Shaping a Minibinder for a SnoaL-like Protein

The target was a SnoaL-like domain-containing protein, of which the chain shown may be a single domain. Its binding site lay mostly on beta strands, where Leu71, Leu77, Phe79, Leu96, Val98, Trp113, Phe114 and Met115 mingled with polar residues such as Ser73 and Gln81. A loop contributed Arg37, Pro38 and Tyr39.

The starting design was an 86-residue minibinder that faced this site with its own strands. Swaps were made in the binder, each time on the best design so far, called the baseline. All structures here were modeled, so every effect on binding should be read as a prediction and not a measurement.

Target sequence: MSDAIRQWMEKYITAWTTNKPEDIRALFTEDAVYATRPYDPDAWRGHEQIVERWLTAADEPDEWTFEWSPLGSDGDLHFVQGRTTYLGDRPSYENLWVVRLGPAGRATAFTEWFMERKA

Starting design: MIDIAAILERVLDLFRELIADADDDEDEYSVFSDEGDGDDYIYLWAAGNEYEALVFAYDDDGDRVALHFTYDADTGDLEVEEFDLD

Here is the predicted structure of the unmutated complex.
Amino acid sequence: MSDAIRQWMEKYITAWTTNKPEDIRALFTEDAVYATRPYDPDAWRGHEQIVERWLTAADEPDEWTFEWSPLGSDGDLHFVQGRTTYLGDRPSYENLWVVRLGPAGRATAFTEWFMERKA
Amino acid sequence: MIDIAAILERVLDLFRELIADADDDEDEYSVFSDEGDGDDYIYLWAAGNEYEALVFAYDDDGDRVALHFTYDADTGDLEVEEFDLD
Repeated sequence: MSDAIRQWMEKYITAWTTNKPEDIRALFTEDAVYATRPYDPDAWRGHEQIVERWLTAADEPDEWTFEWSPLGSDGDLHFVQGRTTYLGDRPSYENLWVVRLGPAGRATAFTEWFMERKA
Repeated sequence: MIDIAAILERVLDLFRELIADADDDEDEYSVFSDEGDGDDYIYLWAAGNEYEALVFAYDDDGDRVALHFTYDADTGDLEVEEFDLD
């Protein structure tokens, strides 16, 4: 596993925990695209949209747990397997995160696939 | 060597199962499948006419690969992109 994707994942988990705009911005280049599904016509583009949409959808840190492991990388493109478990009535998810890393270890593109786990 | 045709048949089988199980009022579908004893995984997503899958497997040399399938239901076009993973 590349140190770059490990560090990015740690920063993502930090941002997911703090929900601070500066932690969210640190994950992405200024023109980054954050897609919440494959082929997303409503992807979040640039820091302003990413921060705004992230904060609108923000989870509280005591509502979730997250486990992850790398699936592999091809150059700057990284694939990460995850599992998100929410407390309470919310569904849990199997995750595939597709991350393209750019300058300073910031993502230029991030696509999350999340598949509801039926129990 | 990866048997792309065999993997595609497996992806298409999962897709058919997803459609058969879908509720009429859903317009977005997704599946995760852990394939057997190995670290082979299929992630499949579909909405409208857009179908995508990412498959993670090992080739005959034991190297990790990802296969990205895209399918356009309107045209019947299937595209496959392969990534050699570290």

For the L44Q+A47M variant, the predicted strength of binding persisted. On the binder's second strand, Leu44 had only grazed the target's Trp113 and Met115, and Ala47 its Arg37. Glutamine still brushed Trp113 and methionine Arg37, so neither position appeared to bear much load. The binder's Ser30 gained a hydrogen bond to the backbone of target Phe114, and its Trp45 traded Arg37 for Tyr39, with no net benefit. The starting design remained the baseline.

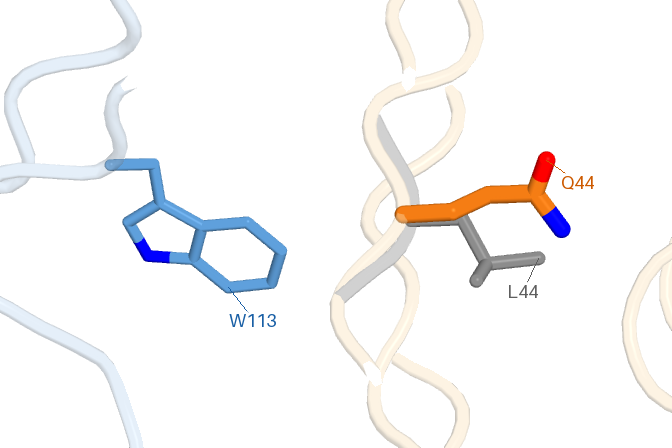
L44Q beside target Trp113, with the old side chain gray, the new one orange and target residues blue, as in all the close-ups. The close-ups each come from a single predicted structure, whose polar contacts are dashed; the text follows the consensus of the predictions, so the two can differ.

Our model estimated that F32L left binding about the same. Phe32, on the binder's first strand, had rested against the target's Glu94 and Met115, whereas the smaller leucine made no lasting contact. That the ring could go so cheaply suggested its packing contributed little. The swap was not kept.

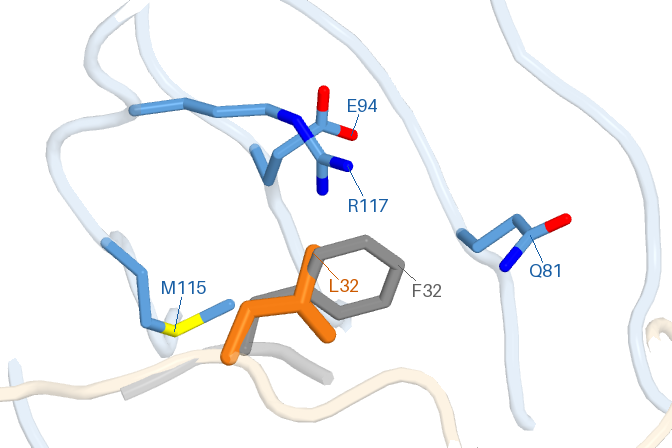
F32L with target Gln81, Glu94, Met115 and Arg117.

For Y43S+F56W, the model expected binding to fall sharply. Tyr43, on the binder's second strand, had hydrogen-bonded to the target's Gln81 and packed against Leu96, Trp113 and Met115. The binder's Phe56, on the third strand, had covered target Leu71, Phe79 and Leu96. The variant could not be placed reliably. Serine may have left a hollow and tryptophan may have crowded its neighbors, but the pair did not separate these possibilities.

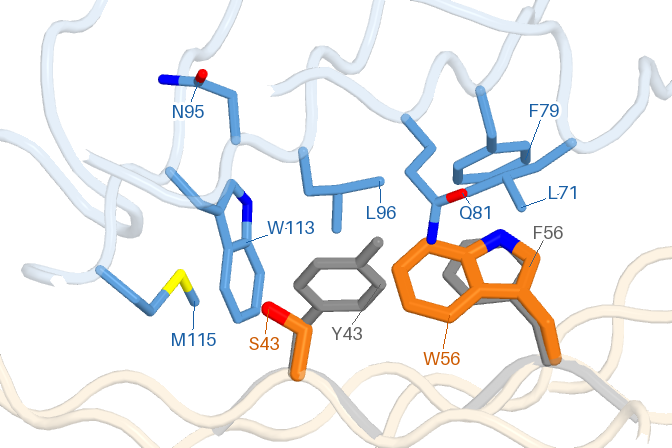
Y43S+F56W laid onto the baseline pose, with target Leu71, Phe79, Gln81, Leu96 and Trp113.

Given L54N, the variant was expected to fall far short of the baseline in binding the target. Leu54, on the binder's third strand, had nestled among the target's Phe79, Leu96 and Trp113. With asparagine, no convincing complex emerged. The two side chains are similar in size, so the likely problem was polarity: an amide gives up water on burial, and these nonpolar surroundings offered little in return.

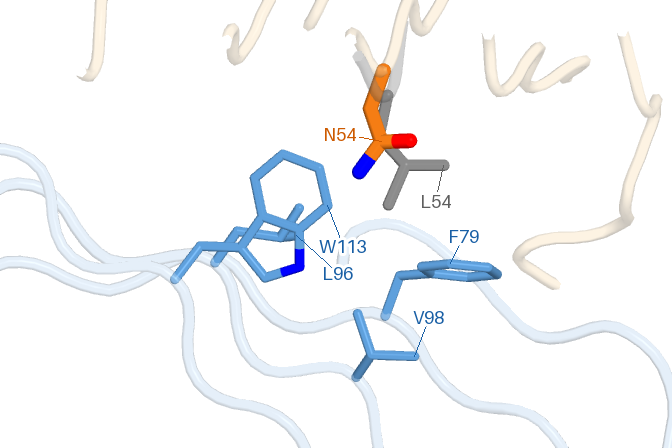
L54N laid onto the baseline pose, with target Phe79, Leu96, Val98 and Trp113.

In silico, the W45F variant's affinity was on par with the baseline. Phenylalanine, on the binder's second strand, reached the same target residues as tryptophan had: Arg37, Pro38 and Trp113. The hydrogen bond from binder Ser30 to the target's Phe114 backbone also reappeared. A smaller aromatic ring apparently sufficed here, but with no advantage, Trp45 stayed.

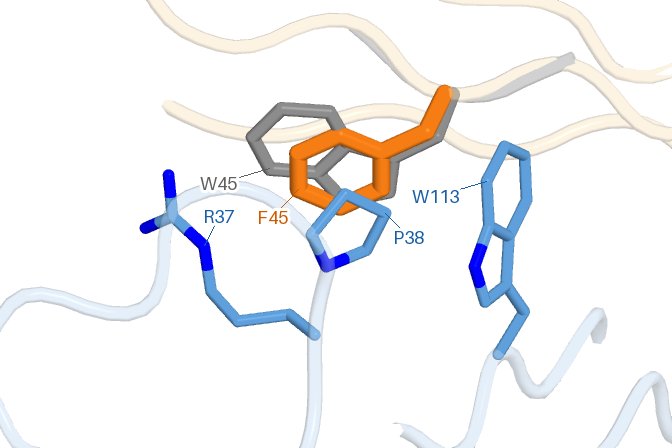
W45F with target Arg37, Pro38 and Trp113.

For the E28Q+Y43S variant, predicted binding strength shrank greatly. Binder Glu28, on the first strand, had lain against the target's Arg37; the neutral glutamine instead touched Phe114 and hydrogen-bonded to its backbone. Ser43 kept only Trp113 of the tyrosine's partners, losing Leu96, Met115 and the bond to Gln81. The binder's Tyr41 picked up Leu96, while its Phe32 left Met115. The missing tyrosine was the natural suspect, although removing a negative charge near Arg37 could also have mattered.

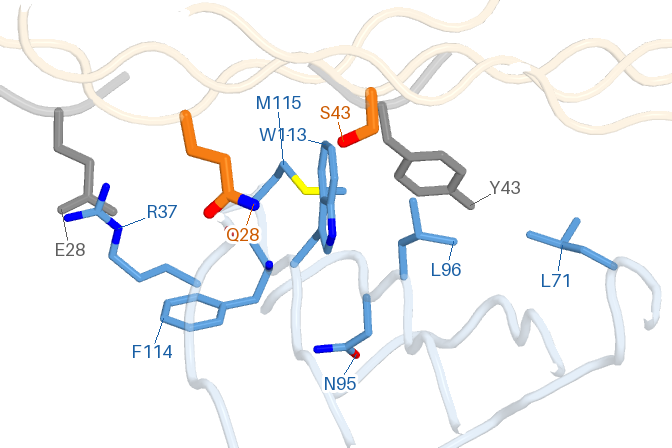
E28Q+Y43S with target Arg37, Leu96, Trp113, Phe114 and Met115.

Our model estimated that L54V+L85V greatly diminished binding. Besides the binder's Leu54, this shortened its Leu85, which had lain on the fifth strand over the target's Gly72, Ser73 and Phe79. The resulting pose was too uncertain to read. Valine is nonpolar but has less reach than leucine, so either swap could have loosened the packing around Phe79.

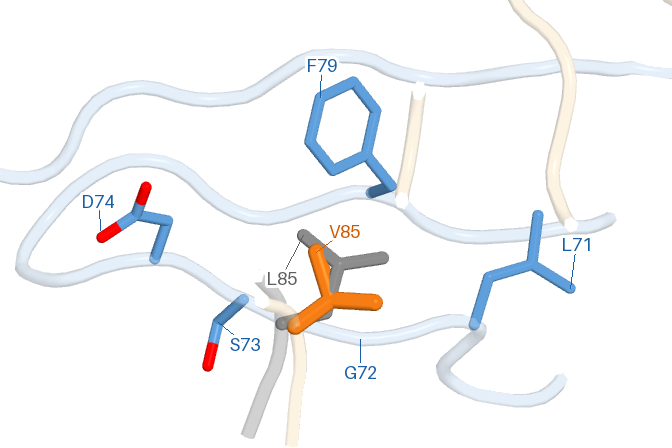
L85V with target Leu71, Gly72, Ser73, Asp74 and Phe79.

For Y43L, the model expected binding to fall steeply, and it found no dependable binding arrangement. This design isolated the binder's Tyr43. Leucine preserved hydrophobic character but offered neither a broad ring for the target's Leu96, Trp113 and Met115 nor a hydroxyl for Gln81. Being greasy was evidently not enough, though the relative worth of ring and hydroxyl remained open.

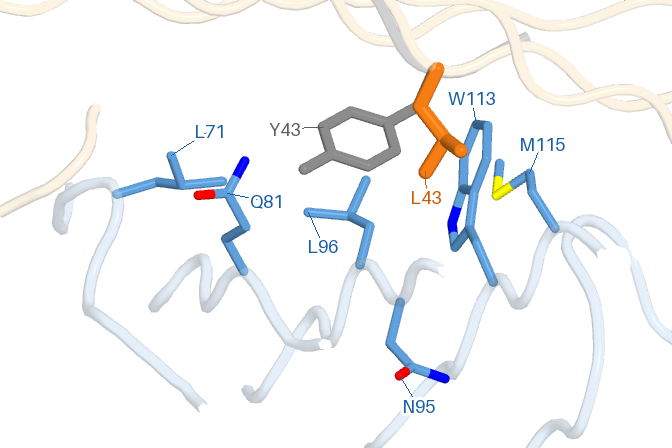
Y43L laid onto the baseline pose, with target Gln81, Leu96, Trp113 and Met115.

Given F32N+L85R, the variant was expected to bind far more weakly than the baseline, and its position on the target was unresolved. Since the binder had already tolerated losing Phe32's contacts, suspicion fell more on position 85, where a long, charged arginine replaced a leucine seated against target Phe79. Still, a polar asparagine might have disturbed the first strand in a way that leucine had not.

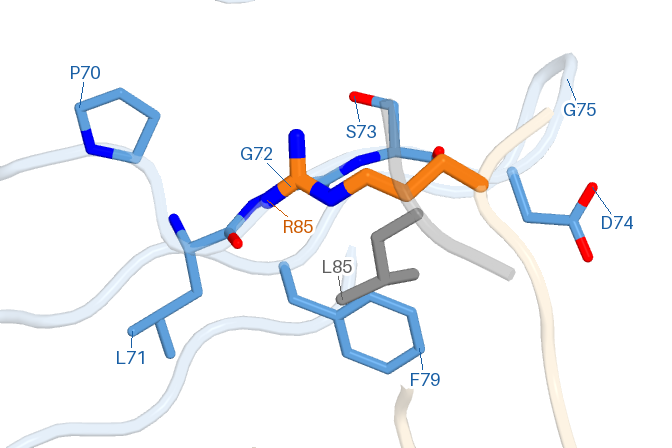
L85R laid onto the baseline pose, with target Gly72, Ser73, Asp74 and Phe79.

In silico, the F83V+L85I variant's affinity declined severely relative to the baseline. On the binder's fifth strand, Phe83 had spread over the target's Asp74, Leu77 and Phe79, next to Leu85. No trustworthy pose survived the swaps. Valine removed a broad ring and isoleucine moved the side chain's branch closer to the backbone, so this patch probably depended on shape as well as hydrophobicity.

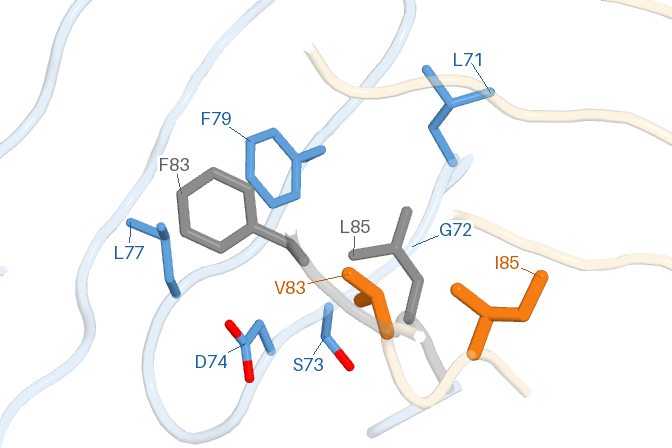
F83V+L85I with target Gly72, Ser73, Asp74, Leu77 and Phe79.

For the L85F+D86E variant, the computed strength of binding shrank. Binder Phe85 retained the leucine's partners and added target Leu71. At the binder's end, Glu86 kept Asp86's backbone-to-backbone hydrogen bond with target Ser73, an interaction that needs no particular side chain. The contacts did not explain the loss, and they showed that touching more of the target need not help.

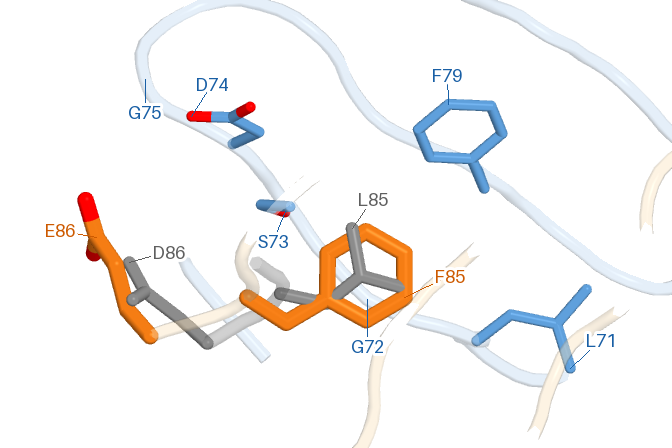
L85F+D86E with target Leu71, Gly72, Ser73 and Phe79.

Our model estimated that E50L boosted binding. Glu50, on the binder's third strand, had leaned on the target's Tyr39, and leucine did likewise. A nonpolar side chain plausibly suited that aromatic ring better, since it covered the ring without partly burying a charge. Elsewhere, the binder's Tyr43 reached target Leu71, its Trp45 reached Phe114, and its Ser30 bonded to the Phe114 backbone, although that bond had appeared before without a gain. This design became the baseline.

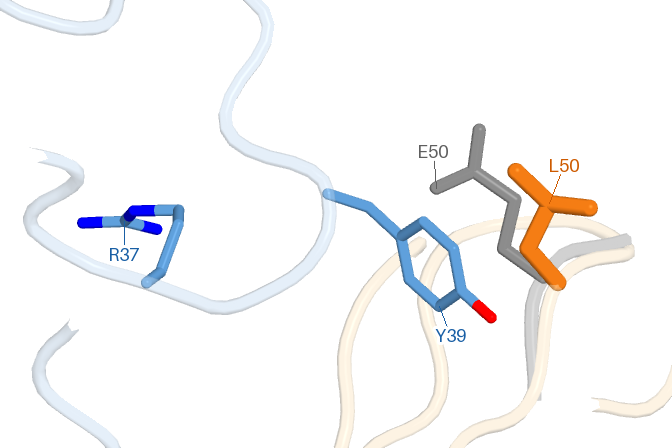
E50L with target Arg37 and Tyr39.

For F32D+L50F, the model expected binding to fall relative to the new baseline. Binder Asp32 had no stable partner, while Phe50 still met the target's Tyr39. Contacts along the binder's first strand shifted: Asp27 took over a salt bridge that Glu28 had formed with target Arg37, Tyr29 met Met115, and Ser30 lost its bond to Phe114. An aspartate where Phe32 had faced the target's Glu94 might have been repelled, but the bulkier residue at 50 could have shared the blame.

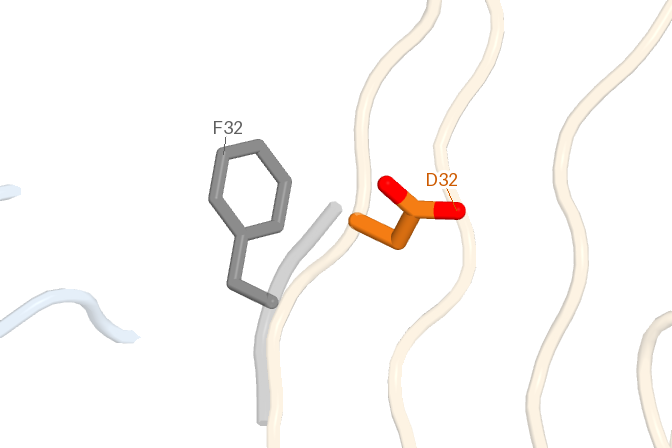
F32D with the old binder laid onto the new pose and no target residue near enough to draw.

Given L54S, the variant was expected to trail the baseline by a wide margin, and no credible complex was obtained. Small, polar serine could hardly have filled the space that binder Leu54 occupied among the target's Phe79, Leu96 and Trp113. Together with the asparagine and, less directly, the valine design, this suggested a need for both bulk and nonpolar character.

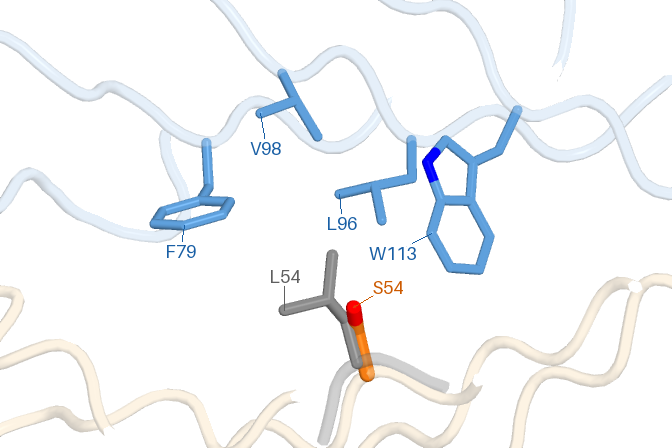
L54S laid onto the baseline pose, with target Phe79, Leu96, Val98 and Trp113.

In silico, the Y29P variant's affinity declined relative to the baseline. Binder Tyr29 had made no persistent contact, and proline actually touched the target's Met115. Its first-strand neighbors suffered, however: Glu28 lost its packing and salt bridge with target Arg37, and Ser30 its bond to Phe114. Proline restricts the backbone and lacks an amide hydrogen, so it probably distorted the strand that held them in place.

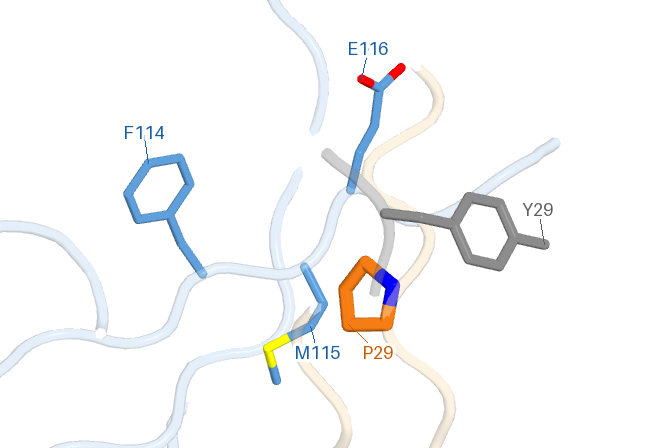
Y29P with the old binder laid onto the new pose, beside target Phe114, Met115 and Glu116.

For the L44Y variant, modeled binding strength dropped. Like leucine, tyrosine only skimmed the target's Trp113. The binder's Tyr43 lost target Leu71, which its Arg64 now contacted. Because side chains alternate faces along a strand, position 44 presumably pointed toward the binder's interior, where a larger ring might have nudged the sheet. Its direct contacts offered no explanation.

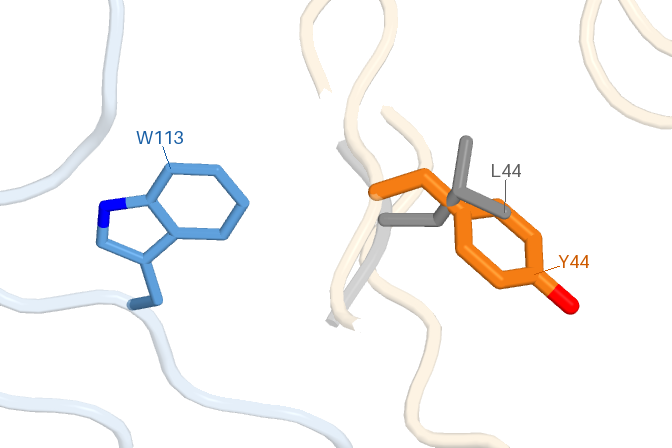
L44Y beside target Trp113.

Our model estimated that S30M+L44V diminished binding substantially. Binder Ser30 had touched the target's Met115 and hydrogen-bonded to the Phe114 backbone. Methionine gave up that bond and spread over Arg37, Trp113, Phe114 and Met115, while Val44 remained marginal. Meanwhile the binder's Trp45 lost Arg37 and Phe114, and its Ala47 lost a contact with target Tyr39. Methionine may have intruded on Trp45's space, though an effect of valine was not excluded.

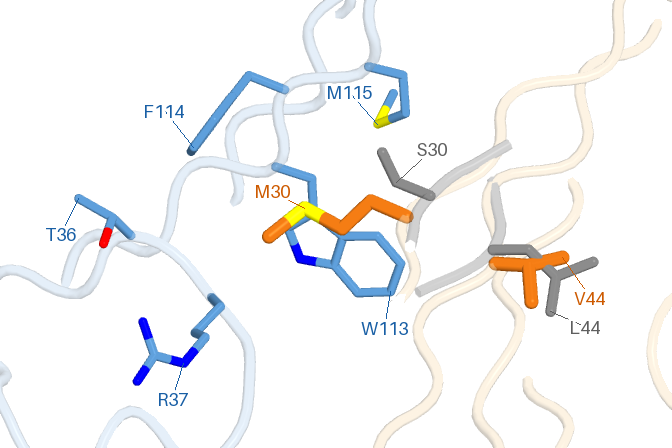
S30M+L44V with target Arg37, Trp113, Phe114 and Met115.

For Y43L+R64S, the model expected binding to fall a long way, with the binder's placement uncertain. Arg64, on the binder's fourth strand, had scarcely reached the target's Leu71, whereas Tyr43 engaged Leu71, Gln81, Leu96, Trp113 and Met115. Y43L alone had been very costly in the starting design, so it probably accounted for this result too.

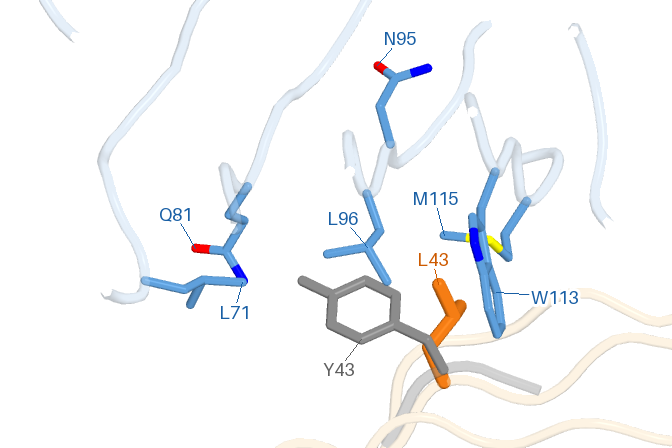
Y43L laid onto the baseline pose, with target Leu71, Gln81, Leu96, Trp113 and Met115.

Given V31M+S33V, the variant was expected to surpass the baseline in binding the target. Both positions lay on the binder's first strand. Met31, like the valine before it, only brushed the target's Met115, and neither serine nor valine at 33 made steady contact. Direct contacts therefore did not explain the gain. Valine favors strands more than serine does, and methionine may have improved internal packing, but neither swap was tested alone. Both were kept.

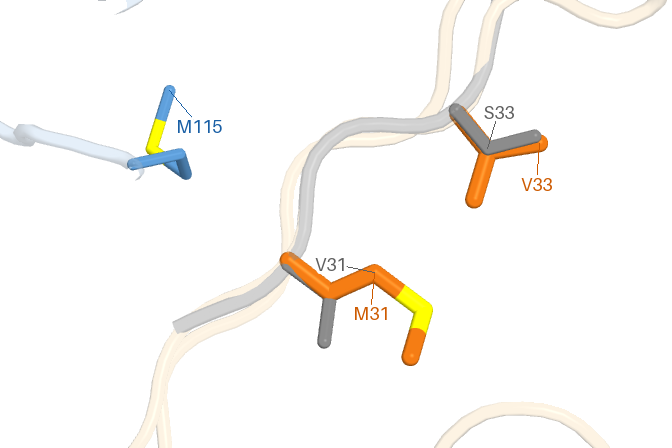
V31M+S33V near target Met115.

That design, carrying V31M+S33V+E50L, was the best overall. It was predicted to bind far better than the starting design, through a confidently modeled interface.

Final design: MIDIAAILERVLDLFRELIADADDDEDEYSMFVDEGDGDDYIYLWAAGNLYEALVFAYDDDGDRVALHFTYDADTGDLEVEEFDLD

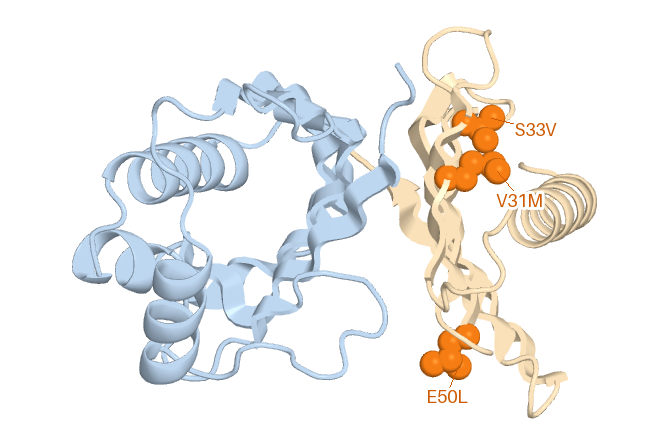
The final complex, with the target pale blue, the binder pale orange and the side chains that differ from the start as orange spheres.

Taken together, the predictions favored a sheet of well-fitted nonpolar side chains over the target's Leu71, Phe79, Leu96, Trp113 and Met115. The clearest preferences in the binder were Tyr43, combining an aromatic ring with a hydrogen bond to Gln81, and Leu54, filling the nonpolar space beside it. Phe56, Phe83 and Leu85 completed the packing around target Phe79 and seemed worth keeping, though they were changed only in pairs with other swaps. Binder Asp86 added a backbone bond to target Ser73.

Toward the target's loop, the predictions favored leucine over glutamate at binder position 50, against Tyr39, and accepted either tryptophan or phenylalanine at 45. They also favored an undistorted first strand, with Met31 and Val33 together, a small Ser30 bonded to the target's Phe114 backbone, and Glu28 paired with its Arg37. They argued against losing the tyrosine at 43, placing polar residues at 54, putting proline at 29 or tyrosine at 44, and adding bulk merely to make more contacts.